Side-chain preferences of a nanobody against an Azospirillum FluMu domain protein

A tryptophan on a helix near the C terminus is the landmark of this site on the Mu-like prophage FluMu N-terminal domain-containing protein from Azospirillum. Another helix and the loop that follows it complete the surface. All structures and outcomes here were computed, and none was confirmed by experiment.

Target sequence: MAKLRLLATVKVAKETTLRPGAVIEVKDPEDEQAASLVARGFARWVKPGDEAEGEALPLDRIIAAIGKLDPANAKHFKGGKPELKALGDVLGADITADQRDQAWAALQG

Starting nanobody: QLQLVESGGGLVQAGGSMRLSCAASRNIRAVLVGWHRQAPGKQRELVAKIFLEGTDYADSVKGRFTISRDNTKNTVYLQMNSLKVEDTAVYYCAARDPADEEDYWGQGTQVTVSS

Co-folded model of the target and the binder:
Amino acid sequence: MAKLRLLATVKVAKETTLRPGAVIEVKDPEDEQAASLVARGFARWVKPGDEAEGEALPLDRIIAAIGKLDPANAKHFKGGKPELKALGDVLGADITADQRDQAWAALQG
Amino acid sequence: QLQLVESGGGLVQAGGSMRLSCAASRNIRAVLVGWHRQAPGKQRELVAKIFLEGTDYADSVKGRFTISRDNTKNTVYLQMNSLKVEDTAVYYCAARDPADEEDYWGQGTQVTVSS
Repeated sequence: MAKLRLLATVKVAKETTLRPGAVIEVKDPEDEQAASLVARGFARWVKPGDEAEGEALPLDRIIAAIGKLDPANAKHFKGGKPELKALGDVLGADITADQRDQAWAALQG
Repeated sequence: QLQLVESGGGLVQAGGSMRLSCAASRNIRAVLVGWHRQAPGKQRELVAKIFLEGTDYADSVKGRFTISRDNTKNTVYLQMNSLKVEDTAVYYCAARDPADEEDYWGQGTQVTVSS
């Protein structure tokens, strides 16, 4: 089973749109729809070991996104940390907990 | 755990300028700090806020007020230019530290704009 990481916003169904950084599973690595996304630069295949690496977002972009959150909003900060969903909405891309933690730690000290 | 001390308020003529200061007892770079104001008979309203490199302003003060932070002095400023009589209020410094989820308030400073 192969995995595809989106590099752009892609409408995958009438009511379903996925963001850059989203990972989808592909049963057939020769699937024509998947190959088309890759050929057009809208996605890339995920290799073993790449799954922890989000879309290559610089740490400073994530830090800047934290600065757009509202610390008084419980949907933005919970448990003393910025929420992943809130950061994803600002960035227009999904990020990992590890990326969030690295950015937040850099700001704490 | 965080103390906030406002200074800089007073009486100023319309069209004048004034700078408010909010001195904090510790580093506030990753702390949301804002200026709020309450005019007589009105509800308290947010005027300006700063968090990290981001700032935001109420529409009524955009272009006239500037919020800034000096991290070496742990101090947030509100530079108020082109003051109007309707800017008359008690101004409060407030902070929210997302790391401890606590709200902190200063005691307020009166700003009075006379015609």

Numbering runs sequentially along each chain and follows no antibody scheme. The target offered helical Ile66, Gly67, Trp104 and Leu107, with Pro71, Phe77, Gly79 and Gly80 in the loop. Each mutation was made in the incumbent, the best nanobody up to that point.

With Phe51Leu in place in CDR2, predicted binding fell sharply. The phenylalanine had rested against the target's Ile66, Gly67, Pro71 and Phe77, whereas the leucine variant could not be placed reliably. Leucine was probably too small to bridge helix and loop.

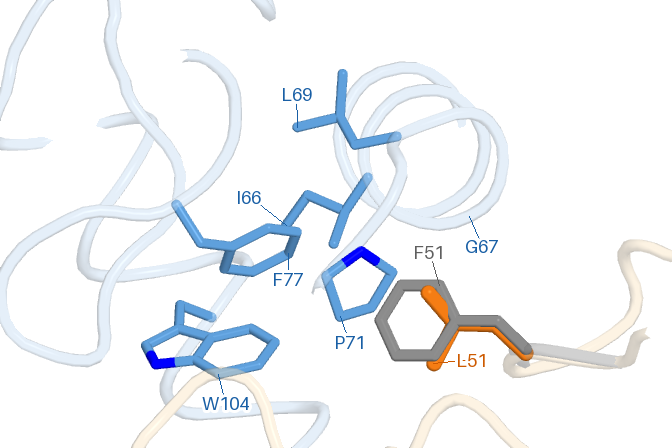
Phe51Leu laid onto the earlier pose, with the old side chain gray, the new one orange, and target residues including Ile66, Pro71 and Phe77 blue. Here and below, any dashes link polar atoms that lie close in one sampled model; the discussion ignores those that don't recur across predictions.

Phe51Trp gave a binder predicted to bind far more strongly, and it became the incumbent. The indole kept the phenylalanine's contacts, reached the target's Trp104, and the residue gained hydrogen bonds to the backbone of Ile66 and Leu69. A broader ring with an NH donor seemed to suit this mix of hydrophobic surface and exposed backbone.

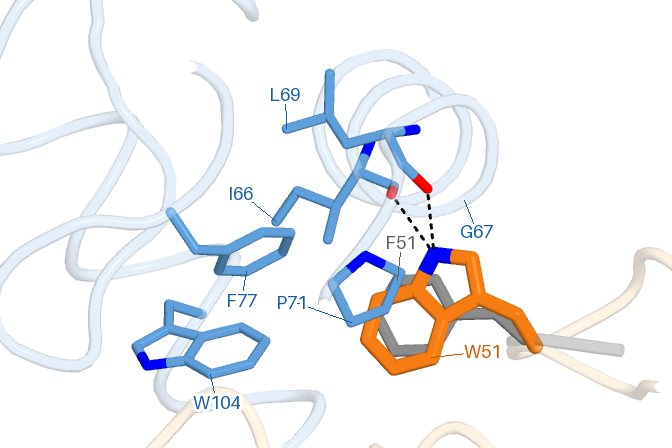
Phe51Trp with target Ile66, Leu69, Pro71, Phe77 and Trp104.

Given Leu52Phe, next door in CDR2, the variant was expected to surpass the incumbent, and it was carried forward. Both side chains lay against target Ile66, Gly67 and Leu107, though the flat ring may have covered them better. The gain came even as the binder's Trp51 lost its Ile66 hydrogen bond and Trp104 contact, and its Arg96 eased off target Pro71.

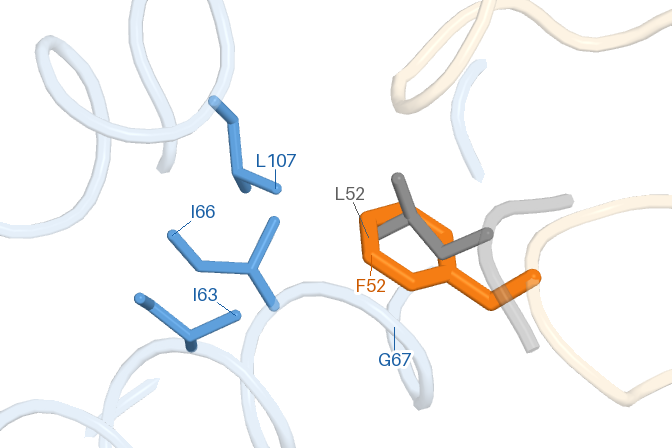
Leu52Phe with target Ile63, Ile66, Gly67 and Leu107.

The Ala30Gly variant, in CDR1, was predicted to bind far less tightly. Alanine had sat against target Trp104 and Leu107, and with glycine no dependable binding mode emerged. Removing the methyl presumably cost packing and loosened the loop.

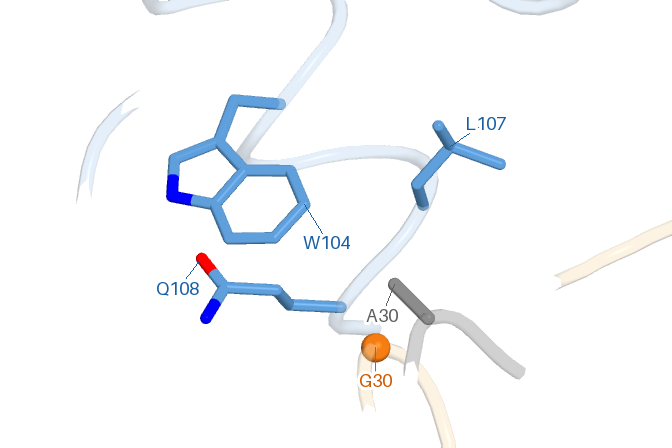
Ala30Gly with target Trp104, Leu107 and Gln108.

With Phe52Ile in place, computed binding fell. Isoleucine kept target Gly67 and Leu107 but lost Ile66, suggesting that a branched chain lacked the ring's reach. The binder's Trp51 regained its Ile66 hydrogen bond and Trp104 contact, and its Ala30 met target Gln108, without making up the difference.

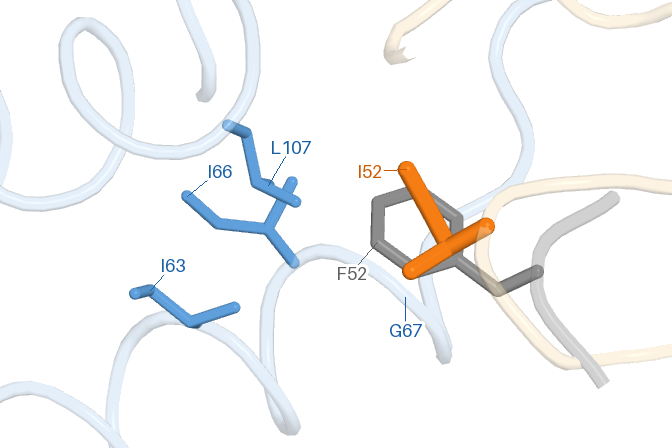
Phe52Ile with target Ile66, Gly67 and Leu107.

Trp51Ile produced a binder modelled as far weaker than the incumbent. Tryptophan had spanned target Ile66, Gly67, Pro71 and Phe77, by now hydrogen bonding to the backbone of Gly67 and Leu69. Isoleucine, like leucine, left the pose uncertain, so hydrophobicity alone appeared insufficient.

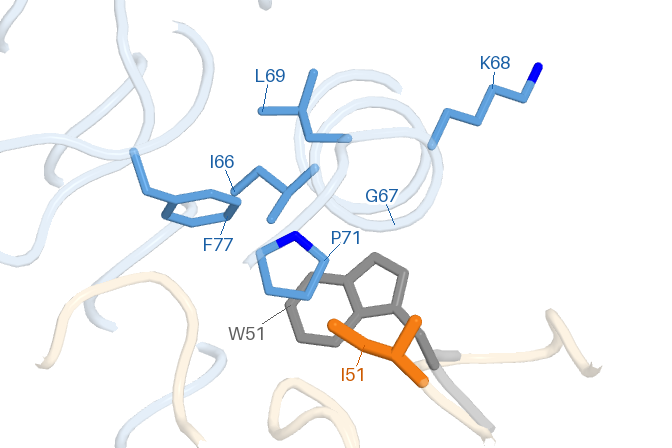
Trp51Ile laid onto the earlier pose, with target Gly67, Leu69, Pro71 and Phe77.

Given Ala99Asp in CDR3, the variant was expected to fall far short of the incumbent. Alanine had touched target Trp104, and the aspartate variant found no convincing placement. Burying a carboxylate against an indole would probably carry a steep desolvation cost.

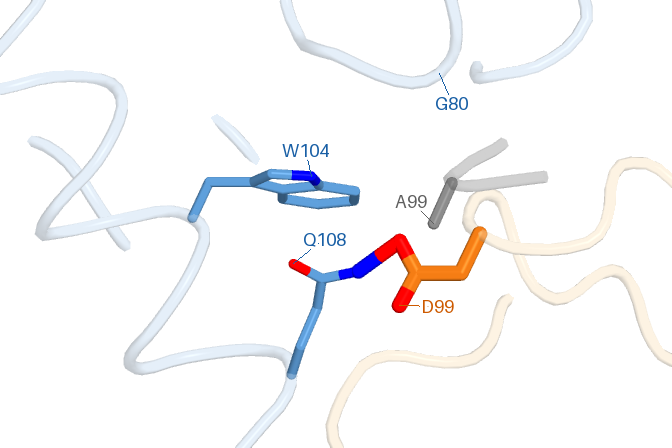
Ala99Asp with target Gly80, Trp104 and Gln108.

The Leu32Phe variant, in CDR1, was predicted to bind much less tightly. Leucine and phenylalanine both touched target Pro71, so the contacts did not explain the loss. The ring may have been too bulky for the space.

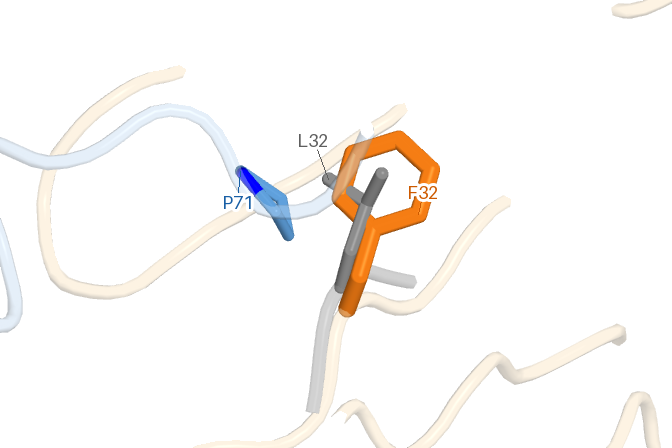
Leu32Phe with target Pro71.

With Glu101Tyr in CDR3, predicted binding dropped. Tyrosine preserved the hydrogen bonds to the backbone of target Gly79 and Gly80 and added packing against both. Nothing in those contacts accounted for the decline, though a carboxylate may better suit a glycine-rich turn.

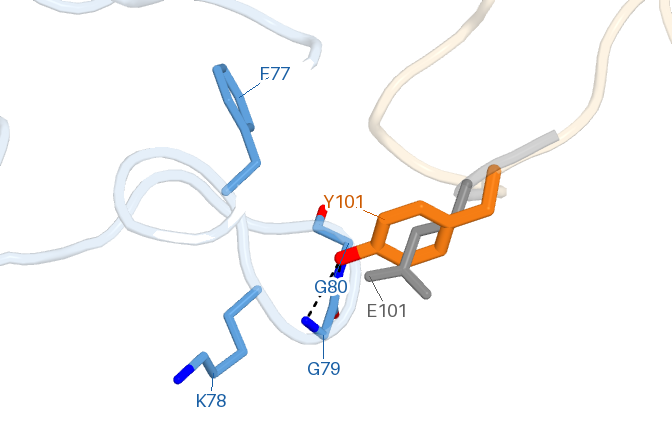
Glu101Tyr with target Phe77, Lys78, Gly79 and Gly80.

Glu102Arg, also in CDR3, gave a binder computed to bind more strongly, and it became the incumbent. Neither residue made persistent contact with the target. The charge reversal might have acted through longer-range electrostatics or the conformation of the loop.

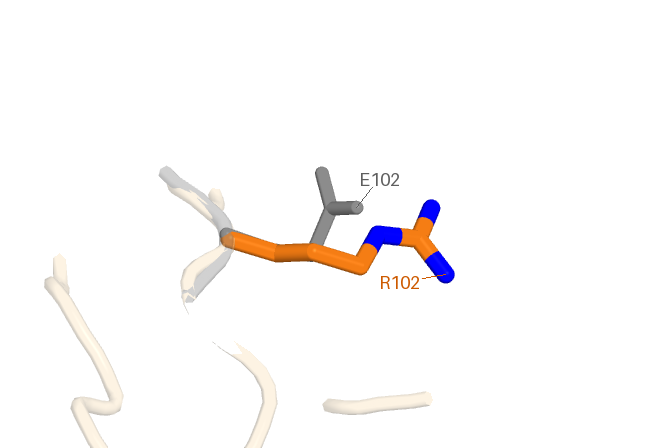
Glu102Arg, with no target residue close enough to be drawn.

Given Arg96Tyr in CDR3, the variant was expected to outdo the incumbent, and it too was kept. Arginine had begun with a hydrogen bond to the backbone of target Pro71 but now only grazed that residue. Tyrosine settled against it, plausibly reflecting the favorable pairing of aromatic and proline rings.

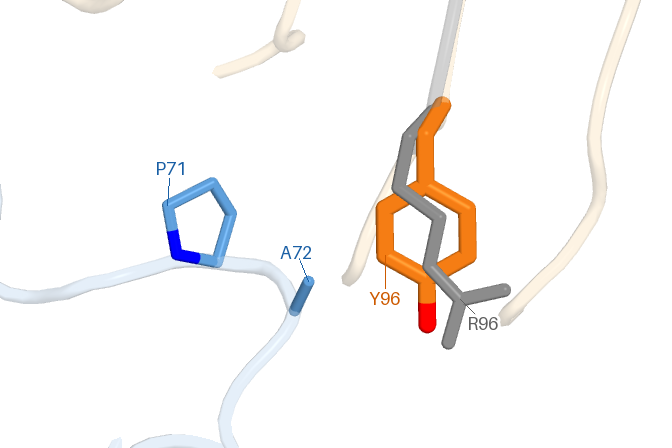
Arg96Tyr with target Pro71 and Ala72.

The Trp51Glu variant was predicted to bind far less tightly. No trustworthy pose replaced the indole's fit between the target's Ile66 and Phe77. Glutamate brought charge to a largely nonpolar patch and, like leucine and isoleucine, lacked the ring this position seemed to need.

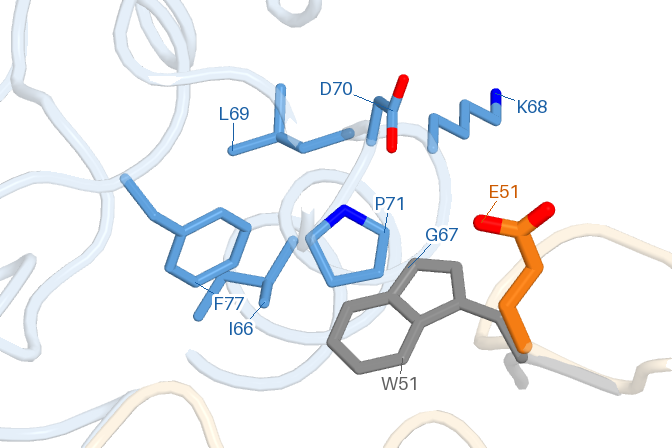
Trp51Glu laid onto the earlier pose, with target Ile66, Leu69, Asp70, Pro71 and Phe77.

With Pro98Arg in CDR3, modelled binding fell steeply. Proline had nestled among target Pro71, Phe77 and Trp104. Arginine added a hydrogen bond to the Phe77 backbone but gave up Trp104, while the binder's Asn27 and Glu101 lost their bonds to target Gln108 and Gly79, respectively. The compact proline probably both fitted the aromatic residues and braced the loop.

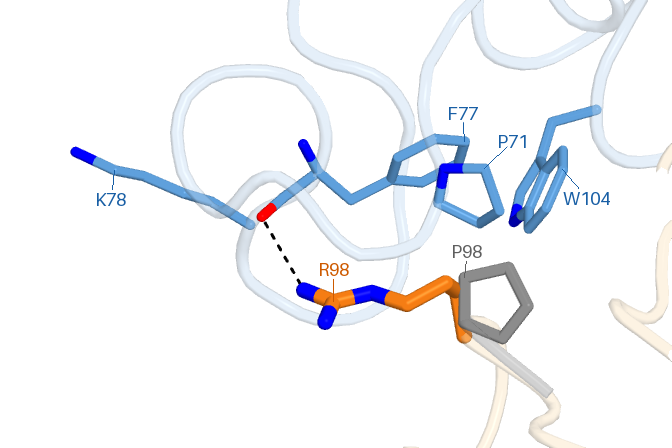
Pro98Arg with target Pro71, Phe77, Lys78 and Trp104.

Ala99Ser yielded a binder predicted to bind about as strongly as the incumbent, so alanine stayed. Serine held the same contact with target Trp104. Set beside aspartate, this suggested that a small, neutral side chain was enough.

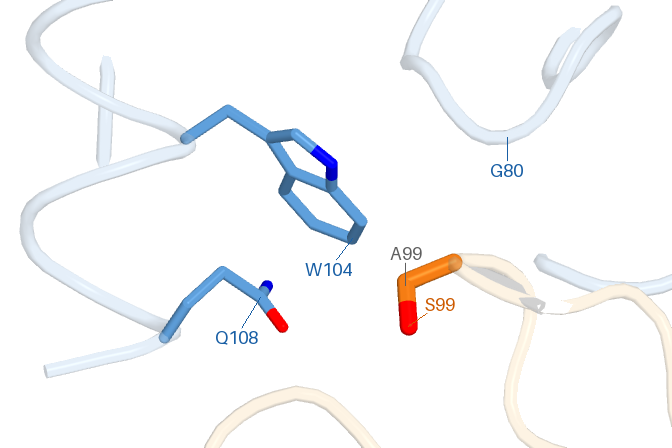
Ala99Ser with target Gly80, Trp104 and Gln108.

Given Phe52Leu, a return to the starting residue, the variant was expected to trail the incumbent. Leucine still touched target Ile66, Gly67 and Leu107. The binder's Trp51 recovered its Ile66 bond and Trp104 contact, and its Tyr96 reached target Ala72. However, the binder's Asn27 lost hydrogen bonds to the backbone of target Leu107 and Gln108, and its Ala99 left Trp104. The ring may therefore have helped seat the nanobody against the C-terminal helix.

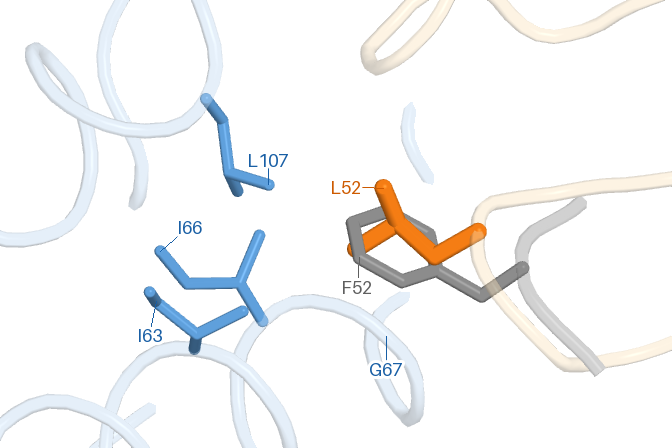
Phe52Leu with target Ile66, Gly67 and Leu107.

The Ala30Ile variant was predicted to bind less tightly. Isoleucine retained target Trp104 and Leu107 and added Gln108, so lost contacts were not the explanation. Taken with glycine, the result pointed to a space best filled by a methyl group.

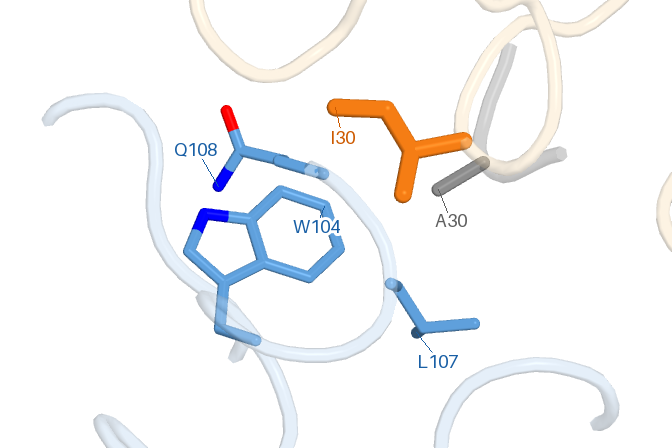
Ala30Ile with target Trp104, Leu107 and Gln108.

The best design of the series combined Phe51Trp, Leu52Phe, Arg96Tyr and Glu102Arg. It ranked far above the start in predicted binding, with a confidently modelled interface.

Its sequence: QLQLVESGGGLVQAGGSMRLSCAASRNIRAVLVGWHRQAPGKQRELVAKIWFEGTDYADSVKGRFTISRDNTKNTVYLQMNSLKVEDTAVYYCAAYDPADERDYWGQGTQVTVSS

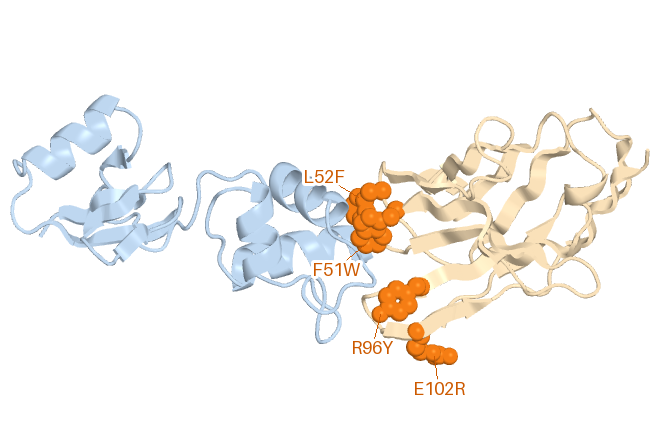
The final complex, with the target pale blue, the binder pale orange, and side chains that differ from the start as orange spheres.

The predictions favored an aromatic core in the binder's CDR2: tryptophan at 51 to span target Ile66, Gly67, Pro71 and Phe77 while bonding to the backbone, and phenylalanine at 52 to cover Ile66, Gly67 and Leu107. Around target Pro71, they preferred the binder's Leu32, Tyr96 and Pro98. Against target Trp104 they called for small residues, alanine at 30 and alanine or serine at 99.

Polar contacts went to the target's backbone, with binder Glu101 holding Gly79 and Gly80, and binder Asn27 and Arg29, neither of them varied, holding the end of the C-terminal helix. Arginine was favored over glutamate at 102 despite making no lasting contact. The changes to avoid in the binder were loss of the ring at 51 or 52, glycine at 30, added bulk at 30 or 32, arginine at 98, aspartate at 99 and tyrosine at 101.